# Designing a minibinder against a Uri superfamily endonuclease

The target was a Uri superfamily endonuclease from Alphaproteobacteria, or possibly one domain of it: MSLPVGLRDCICGARWVSERTVAHLPDGPGSYVLLIRLPRRLPLDMPRLGNPVLSRGWYAYCGSAHGPGGIRARVSRHMRREKTLRWHVDRLTIAAGEVRAAAFADRGECDLVATLMQAGFTVPVSGFGSTDCRVCPAHLLRWPGQGATVVGSAVT

The starting design was a 68-residue minibinder: QDEEDEDYDAMMRFFRRGRDNPSAIIIMLVFLFFFEEWEREQGGRVSRREEREFFRRQFRFFMRRNQQ

Predicted complex (target, then binder):
Amino acid sequence: MSLPVGLRDCICGARWVSERTVAHLPDGPGSYVLLIRLPRRLPLDMPRLGNPVLSRGWYAYCGSAHGPGGIRARVSRHMRREKTLRWHVDRLTIAAGEVRAAAFADRGECDLVATLMQAGFTVPVSGFGSTDCRVCPAHLLRWPGQGATVVGSAVT
Amino acid sequence: QDEEDEDYDAMMRFFRRGRDNPSAIIIMLVFLFFFEEWEREQGGRVSRREEREFFRRQFRFFMRRNQQ
């Protein structure tokens, strides 16, 4: 049995959705993870964070939705490319090559951040999206990439 | 060869024990996603040996980061 088949058996039913399958997300409140692929560098106009420049690659954003339409509605909006900027993460999702999402209705945002860091994500911009959180270094994370798995800083 | 089989069995035991743990589910989702992304970048299916090496590296790195 191959490892991918064995892992899929373990996670039974959990999955990443795309724009085509976003309707499968719950419409209740809770937390979610976006995976966002940046195809090229993206300067962020955020003076309080030092106007950082994001390198190309995969990013994870942890958020929550408690309003009408819940997780499904919020993630559906994140997956649209044509939208008026409202959230700082909108700059990433507008510039993205791909966006994927998974719902974790009973998890807190900071718990998701910690779990993703355990999995190997790193913090590209300290303080991004974490205004209301004392324990999280950021709510935007970056995957360091294959082959450079132990690199602590992703300044490329 | 026996070392690779032991690594696979250890990883699967770890995730099976964590099947009811939401954190383990998230970690498995991440490993699967990035394996499939890496496989796509290779231009198609990778060999079983390349597959096992990918997961072996990810799991060893994960275990080192999660020493309580």

All structures and binding outcomes described here were predicted by computation, and none was measured.

Step 1. Under S23N, the predicted interaction with the target was essentially unaffected. The binder's S23, in helix 2, had hydrogen-bonded to target R107 and T115. Asparagine kept those bonds and also rested against T115, so either small polar side chain seemed able to do the job. The starting design remained the current lead.

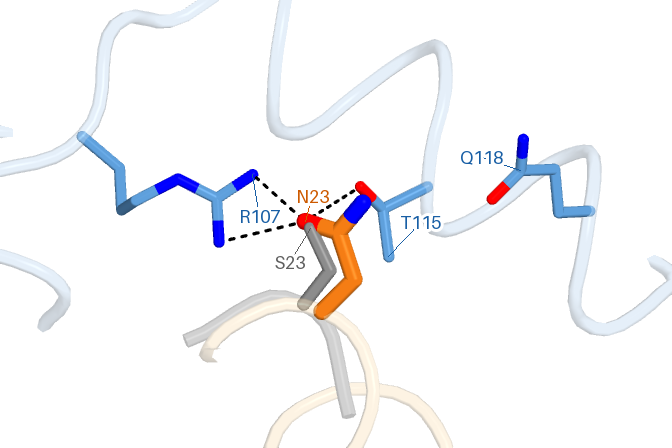
S23N beside target R107, T115 and Q118, with the old side chain in gray, the new one in orange and the target's residues in blue. Each close-up shows one of several predicted models, with close polar atoms joined by dashes; the discussion ignores those that don't recur across predictions.

Step 2. Versus the current lead, F31W was predicted to bind better. The binder's F31, in helix 2, had only grazed target A119. Tryptophan has a ring NH that phenylalanine lacks, and W31 hydrogen-bonded to the A119 backbone. The binder's R65 also gained bonds to the backbone of target Q118 and A119. These polar links apparently outweighed helix 1's lost packing against target L3, and F31W was carried forward.

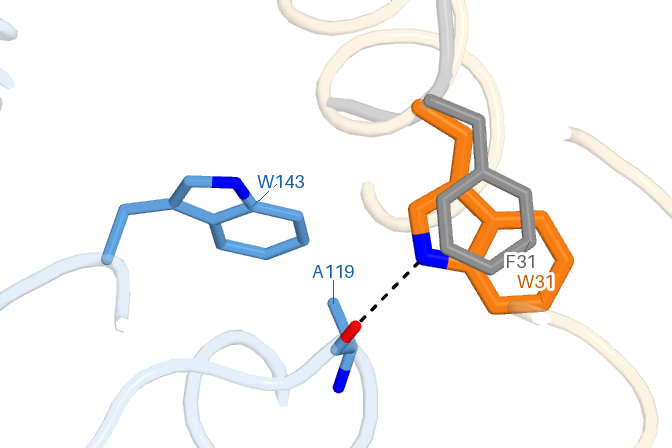
F31W with target A119 and W143.

Step 3. On this prediction, F35M+R45K made binding no different. The binder's F35 in helix 2 had brushed target S2, and its loop residue R45 had leaned on the same serine. Neither replacement kept a steady contact, which suggested that S2 offered little to hold on to. The current lead stayed.

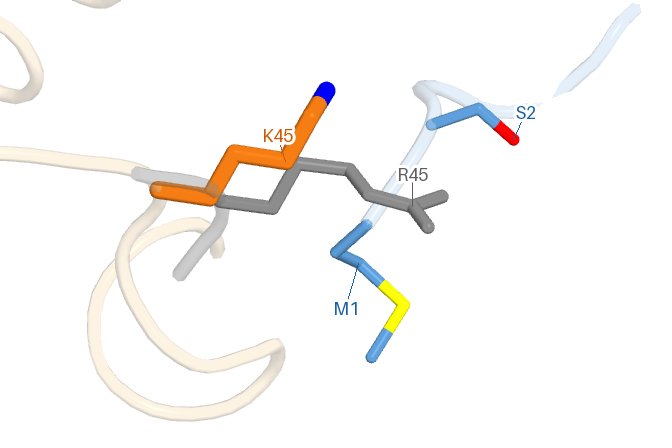
R45K near target M1 and S2.

Step 4. With I26E+E36A, the binder was predicted to grip the target far worse, and no reliable bound arrangement emerged. In helix 2, the binder's I26 had packed against target F104 and T115, while its E36 had formed a salt bridge with target R8. Putting a carboxylate against a nonpolar surface is usually costly, and alanine cannot form a salt bridge. Either change could have been responsible, and both were dropped.

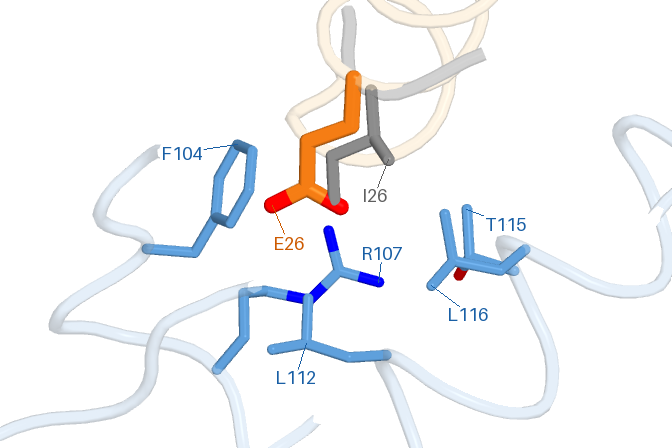
I26E overlaid on the earlier design's pose, among target F104, R107, L112, T115 and L116.

Step 5. Under F33E, the predicted interaction was strongly disfavoured, and the binder could not be placed with confidence. Its F33, in helix 2, had nestled among target W16, L35, W58 and R100. Glutamate might in principle have paired with that arginine, but the rest of the site was aromatic or aliphatic. Losing the ring and bringing a charge into those surroundings probably explained the result. The mutation was discarded.

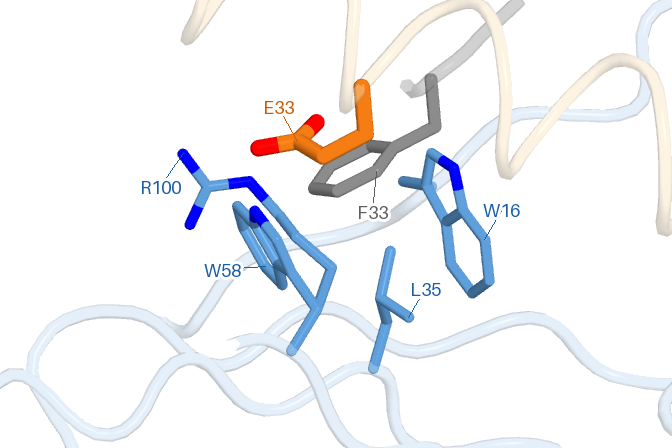
F33E with target W16, L35, W58 and R100.

Step 6. Versus the current lead, L29A+F61L was predicted to bind about equally well. The binder's L29, in helix 2, had packed against target I11, A14, W16 and F104. Alanine gave up that packing but kept the backbone hydrogen bond to W16, and binder position 61 in helix 3 had no steady contact before or after. A side chain could evidently touch a broad patch without being essential. Neither mutation was kept.

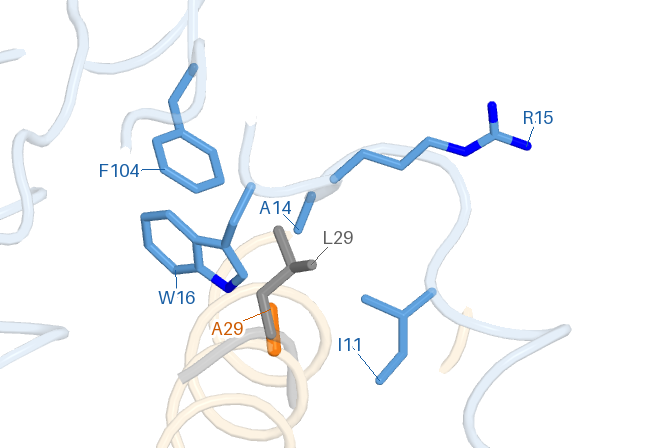
L29A with target I11, A14, R15, W16 and F104.

Step 7. On this prediction, F34M made binding much weaker. The binder's F34, in helix 2, had lain against the aromatic cluster of target W58, F121 and W143. Methionine still reached the tryptophans but lost F121, and the binder shifted. Its V30 came away from target A119 and W143, and its S23 lost the bond to target R107. New salt bridges elsewhere did not compensate. The site seemed to need the shape of a phenyl ring as well as its hydrophobicity, and F34 stayed.

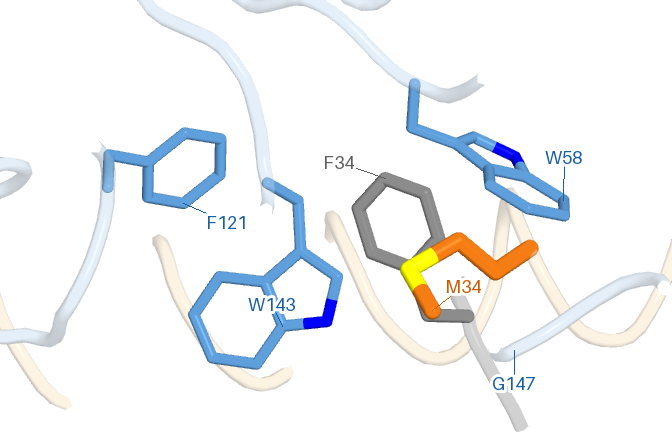
F34M with target W58, F121, W143 and G147.

Step 8. With S23N, now on the W31 background, the binder was predicted to grip the target about the same. Its serine had bonded to target R107 here, and asparagine added a hydrogen bond and packing with target T115. Meanwhile the binder's R65 lost its bond to the target's A119 backbone. The extra local contact brought no net gain, so serine was retained.

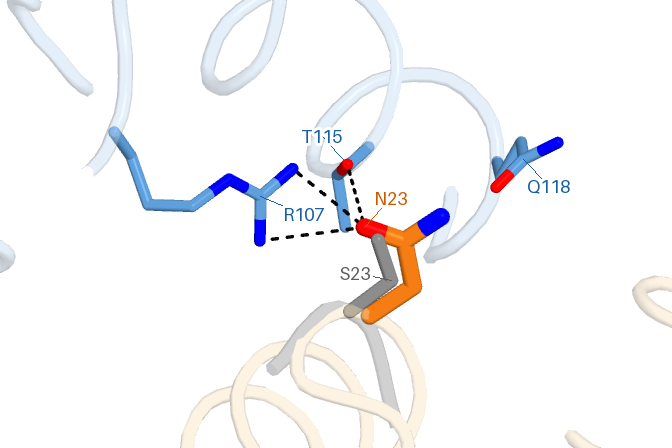
S23N with target R107, T115 and Q118.

Step 9. Under L29M, the predicted interaction was largely unaffected. Methionine preserved the binder leucine's packing on target I11, A14, W16 and F104, reached R15 as well, and kept the backbone bond to W16. Helix 1 regained contact with target L3 while a few other contacts faded. Together with step 6, this suggested that position 29 tolerated nonpolar side chains of quite different sizes. The current lead was unchanged.

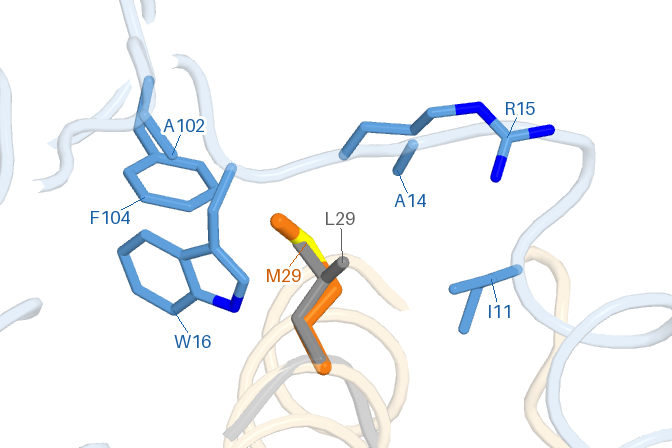
L29M with target I11, A14, R15, W16, A102 and F104.

Step 10. Versus the current lead, R19F+E51P was predicted to bind far worse, with no dependable pose. The binder's loop residue R19 had only skimmed target D9 and C10, and its E51 in helix 3 had rested on target P4. Such modest contacts hardly explained so large a loss. Proline lacks a backbone NH and may have disrupted the helix, although a phenylalanine in the loop could also have done harm. Both were left behind.

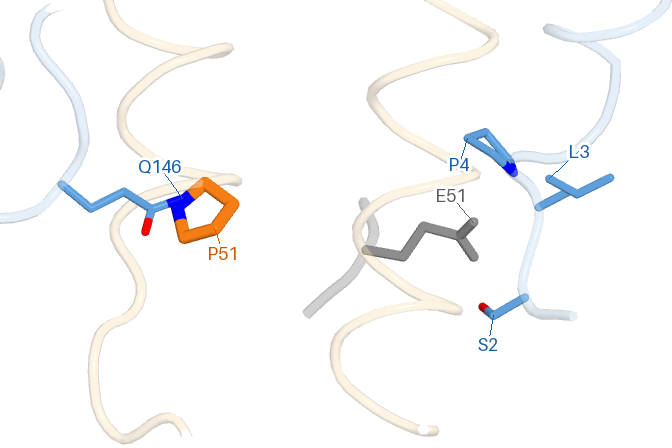
E51P superimposed on the earlier design's pose, near target S2, L3, P4 and Q146.

Step 11. On this prediction, F34H+E36R made binding much weaker and left the binder's placement uncertain. Histidine put a smaller, more polar ring where the binder's F34 had met target W58, F121 and W143. Arginine at binder position 36 replaced the salt-bridge partner of target R8 with a like charge. Step 7 had shown position 34 to be sensitive, but the two effects could not be separated here. The pair was rejected.

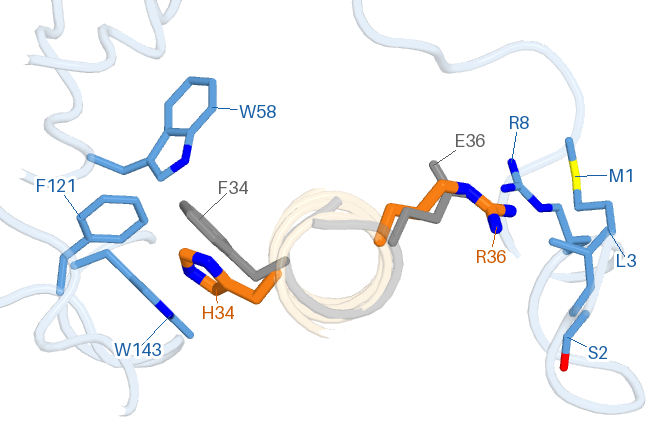
F34H+E36R laid onto the earlier design's pose, with target residues including R8, W58, F121 and W143.

Step 12. With F33R, the binder was predicted to grip the target far worse, and again no trustworthy pose was found. Arginine took away the binder ring that had packed against target W16, L35, W58 and R100, and it risked repulsion from R100. Since both a negative and a positive replacement had fared badly, the simplest inference was that this site needed an uncharged, hydrophobic occupant. F33 was kept.

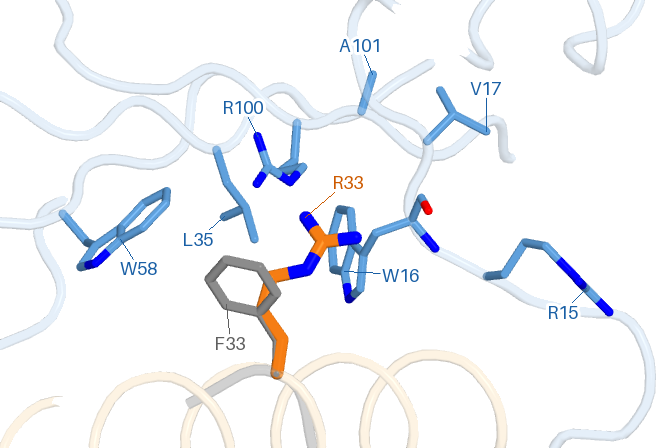
F33R overlaid on the earlier design's pose, with target residues including W16, L35, W58 and R100.

Step 13. Under F34W+F55S, the predicted interaction was heavily disfavoured. The binder's W34 touched target W58 and W143 and extended to G147 and A148, but like methionine it lost F121. In helix 3, the binder's F55 had packed on target P4 and L7, whereas serine met only L3. The pose moved, and the binder's W31 lost its bond to target A119. The bulkier ring may have fitted poorly, though the loss of F55 could have mattered too. Neither mutation was adopted.

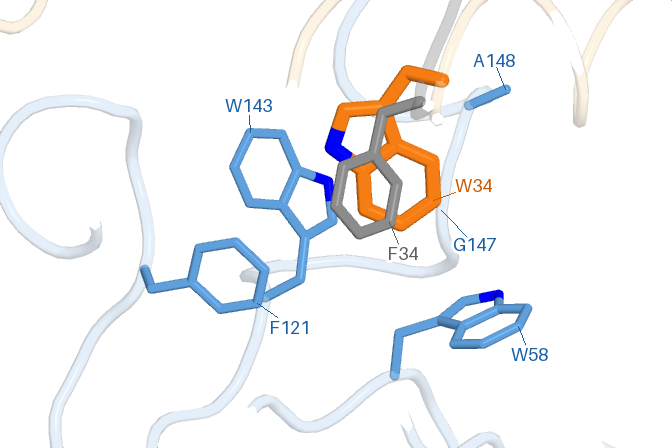
F34W with target W58, F121, W143, G147 and A148.

Step 14. Versus the current lead, W38F+E51R was predicted to bind better. The binder's W38, in helix 2, had packed on target Q146, and phenylalanine made no steady contact. Binder R51 lay against target P4, as glutamate had. The new contacts appeared elsewhere along helix 2, where I25 met target C12, M28 met target C10, and E37 hydrogen-bonded to target W58. The helix may have settled more snugly, but neither mutation could be credited alone. Both joined W31 in the current lead.

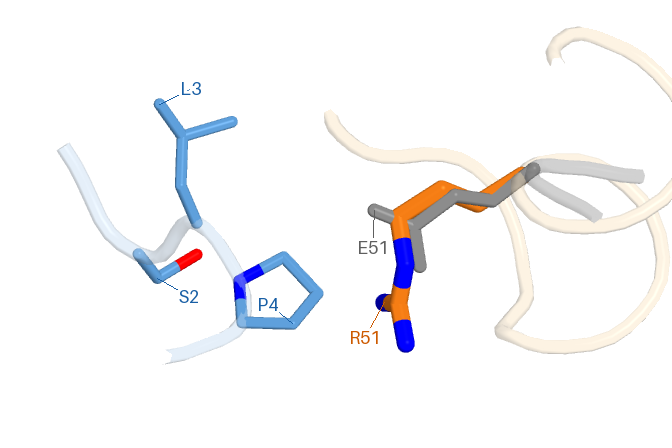
E51R with target S2, L3 and P4.

Step 15. On this prediction, S23N+F38Y made binding no different. The binder's N23 again kept hydrogen bonds to target R107 and T115 and added packing on T115. Tyrosine at binder position 38, like phenylalanine, had no steady target contact, so its hydroxyl apparently had little to offer. The current lead kept S23 and F38.

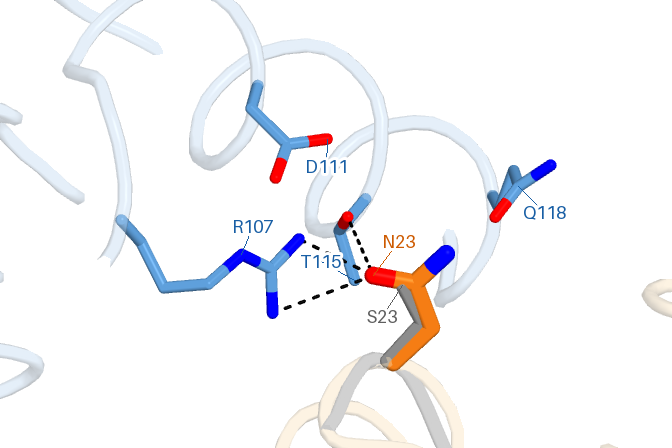
S23N with target R107, D111, T115 and Q118.

Step 16. With M63L, the binder was predicted to grip the target about the same. Neither side chain at this helix 3 position made lasting contact with the target. A conservative hydrophobic swap away from the interface would be expected to change little, and it was not carried forward.

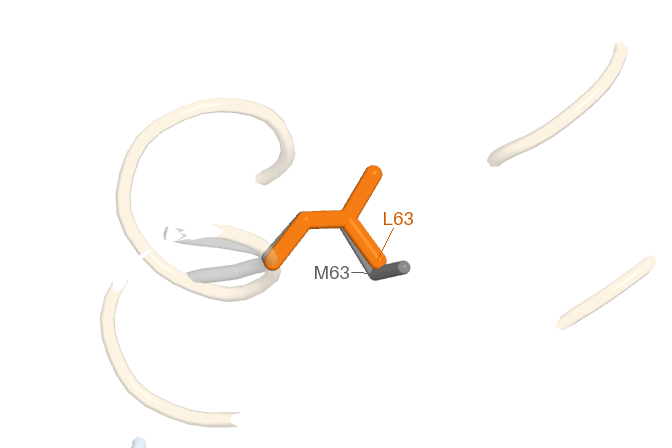
M63L, with no target residue close enough to be drawn.

Step 17. Under M11Y, the predicted interaction was disfavoured. At this helix 1 position, methionine and tyrosine both only brushed target L7, so the direct contact did not explain the decline. Elsewhere the binder's F15, I25 and L29 lost target C10, C12 and R15 respectively, while its Y8 gained target P4 and its I26 gained target R107. The larger ring may have disturbed how the helices sat together. M11 stayed.

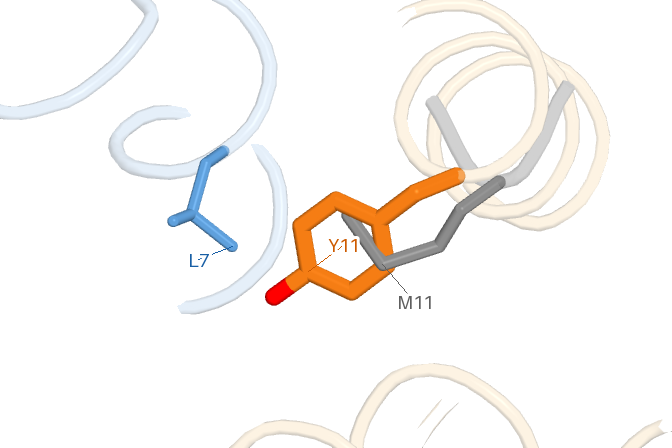
M11Y beside target L7.

Step 18. Versus the current lead, R45K+F62H was predicted to bind worse. Lysine lost the faint contact that the binder's R45 had made with target M1 and S2. In helix 3, the binder's F62 had packed against target Q118, and histidine exchanged this for a hydrogen bond to the Q118 backbone. Binder M28 and L32 also lost target C10 and L7 respectively. Because R45K had been part of a neutral pair in step 3, F62H was the likelier cause, although it was never tested alone. Both were dropped.

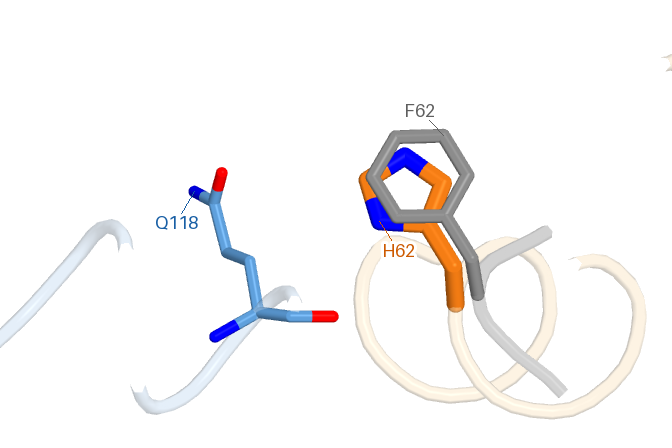
F62H beside target Q118.

Step 19. On this prediction, Y8S made binding weaker. The binder's Y8, in helix 1, had made only glancing contact with target L7, and serine made no steady contact. Binder F15 moved from target C10 to L7, and binder I25 lost target C12. The C10 and C12 contacts had also gone in step 17, hinting that helix 1 helped position its neighbours. The mutation was not kept.

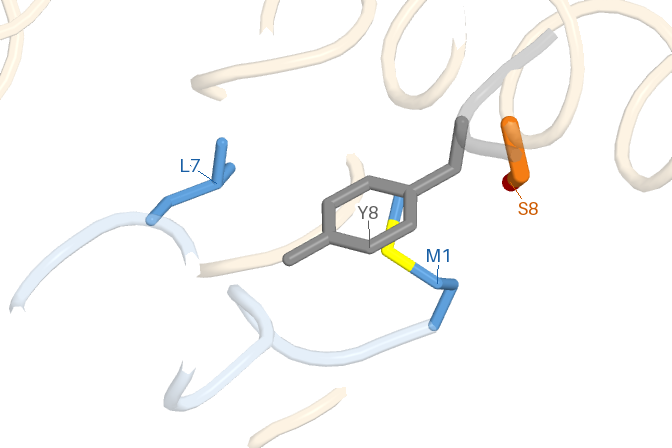
Y8S near target M1 and L7.

The best design overall came from step 14 and carried F31W+W38F+E51R. It was predicted to bind better than the starting design, with a confidently modelled interface: QDEEDEDYDAMMRFFRRGRDNPSAIIIMLVWLFFFEEFEREQGGRVSRRERREFFRRQFRFFMRRNQQ

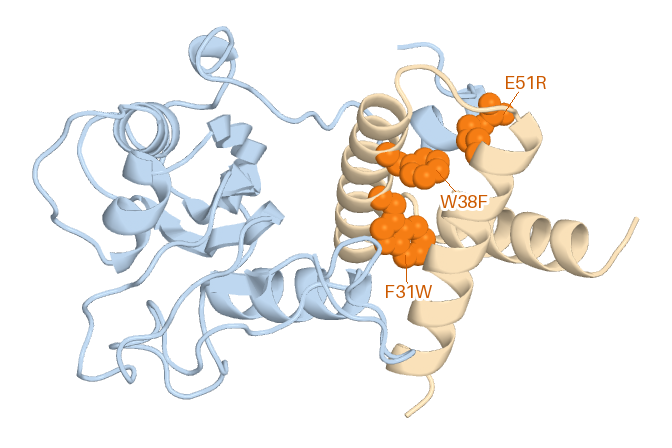
The whole final complex, with the target in pale blue, the binder in pale orange and the side chains that differ from the start as orange spheres.

The predictions favoured a binder whose helix 2 presented a largely hydrophobic face to this target. The clearest needs were phenylalanine at binder position 33, against target W16, L35, W58 and R100, and at position 34, against target W58, F121 and W143. Tryptophan was preferred at binder position 31, where it bonded to the target's A119 backbone. Binder position 23 accepted serine or asparagine as a partner for target R107 and T115, and position 29 accepted alanine, leucine or methionine. The binder's I25, I27, M28, V30 and L32 completed the modelled face but were never varied.

Evidence from paired mutations was less certain. It favoured F38 together with R51 on the binder, and supported keeping its I26 against target F104 and T115, its F55 against target L7 and its F62 against target Q118. The binder's E36 was changed only in pairs that fared badly, yet its salt bridge to target R8 was absent from the final model, so its role remained open. In helix 1, the binder's Y8 and M11 were preferred to the replacements tried, despite scarcely touching the target.

The predictions argued most strongly against a charge at binder position 33 and against replacing F34, even with another hydrophobic residue. More tentatively, they argued against a charge at binder position 26 and proline within helix 3.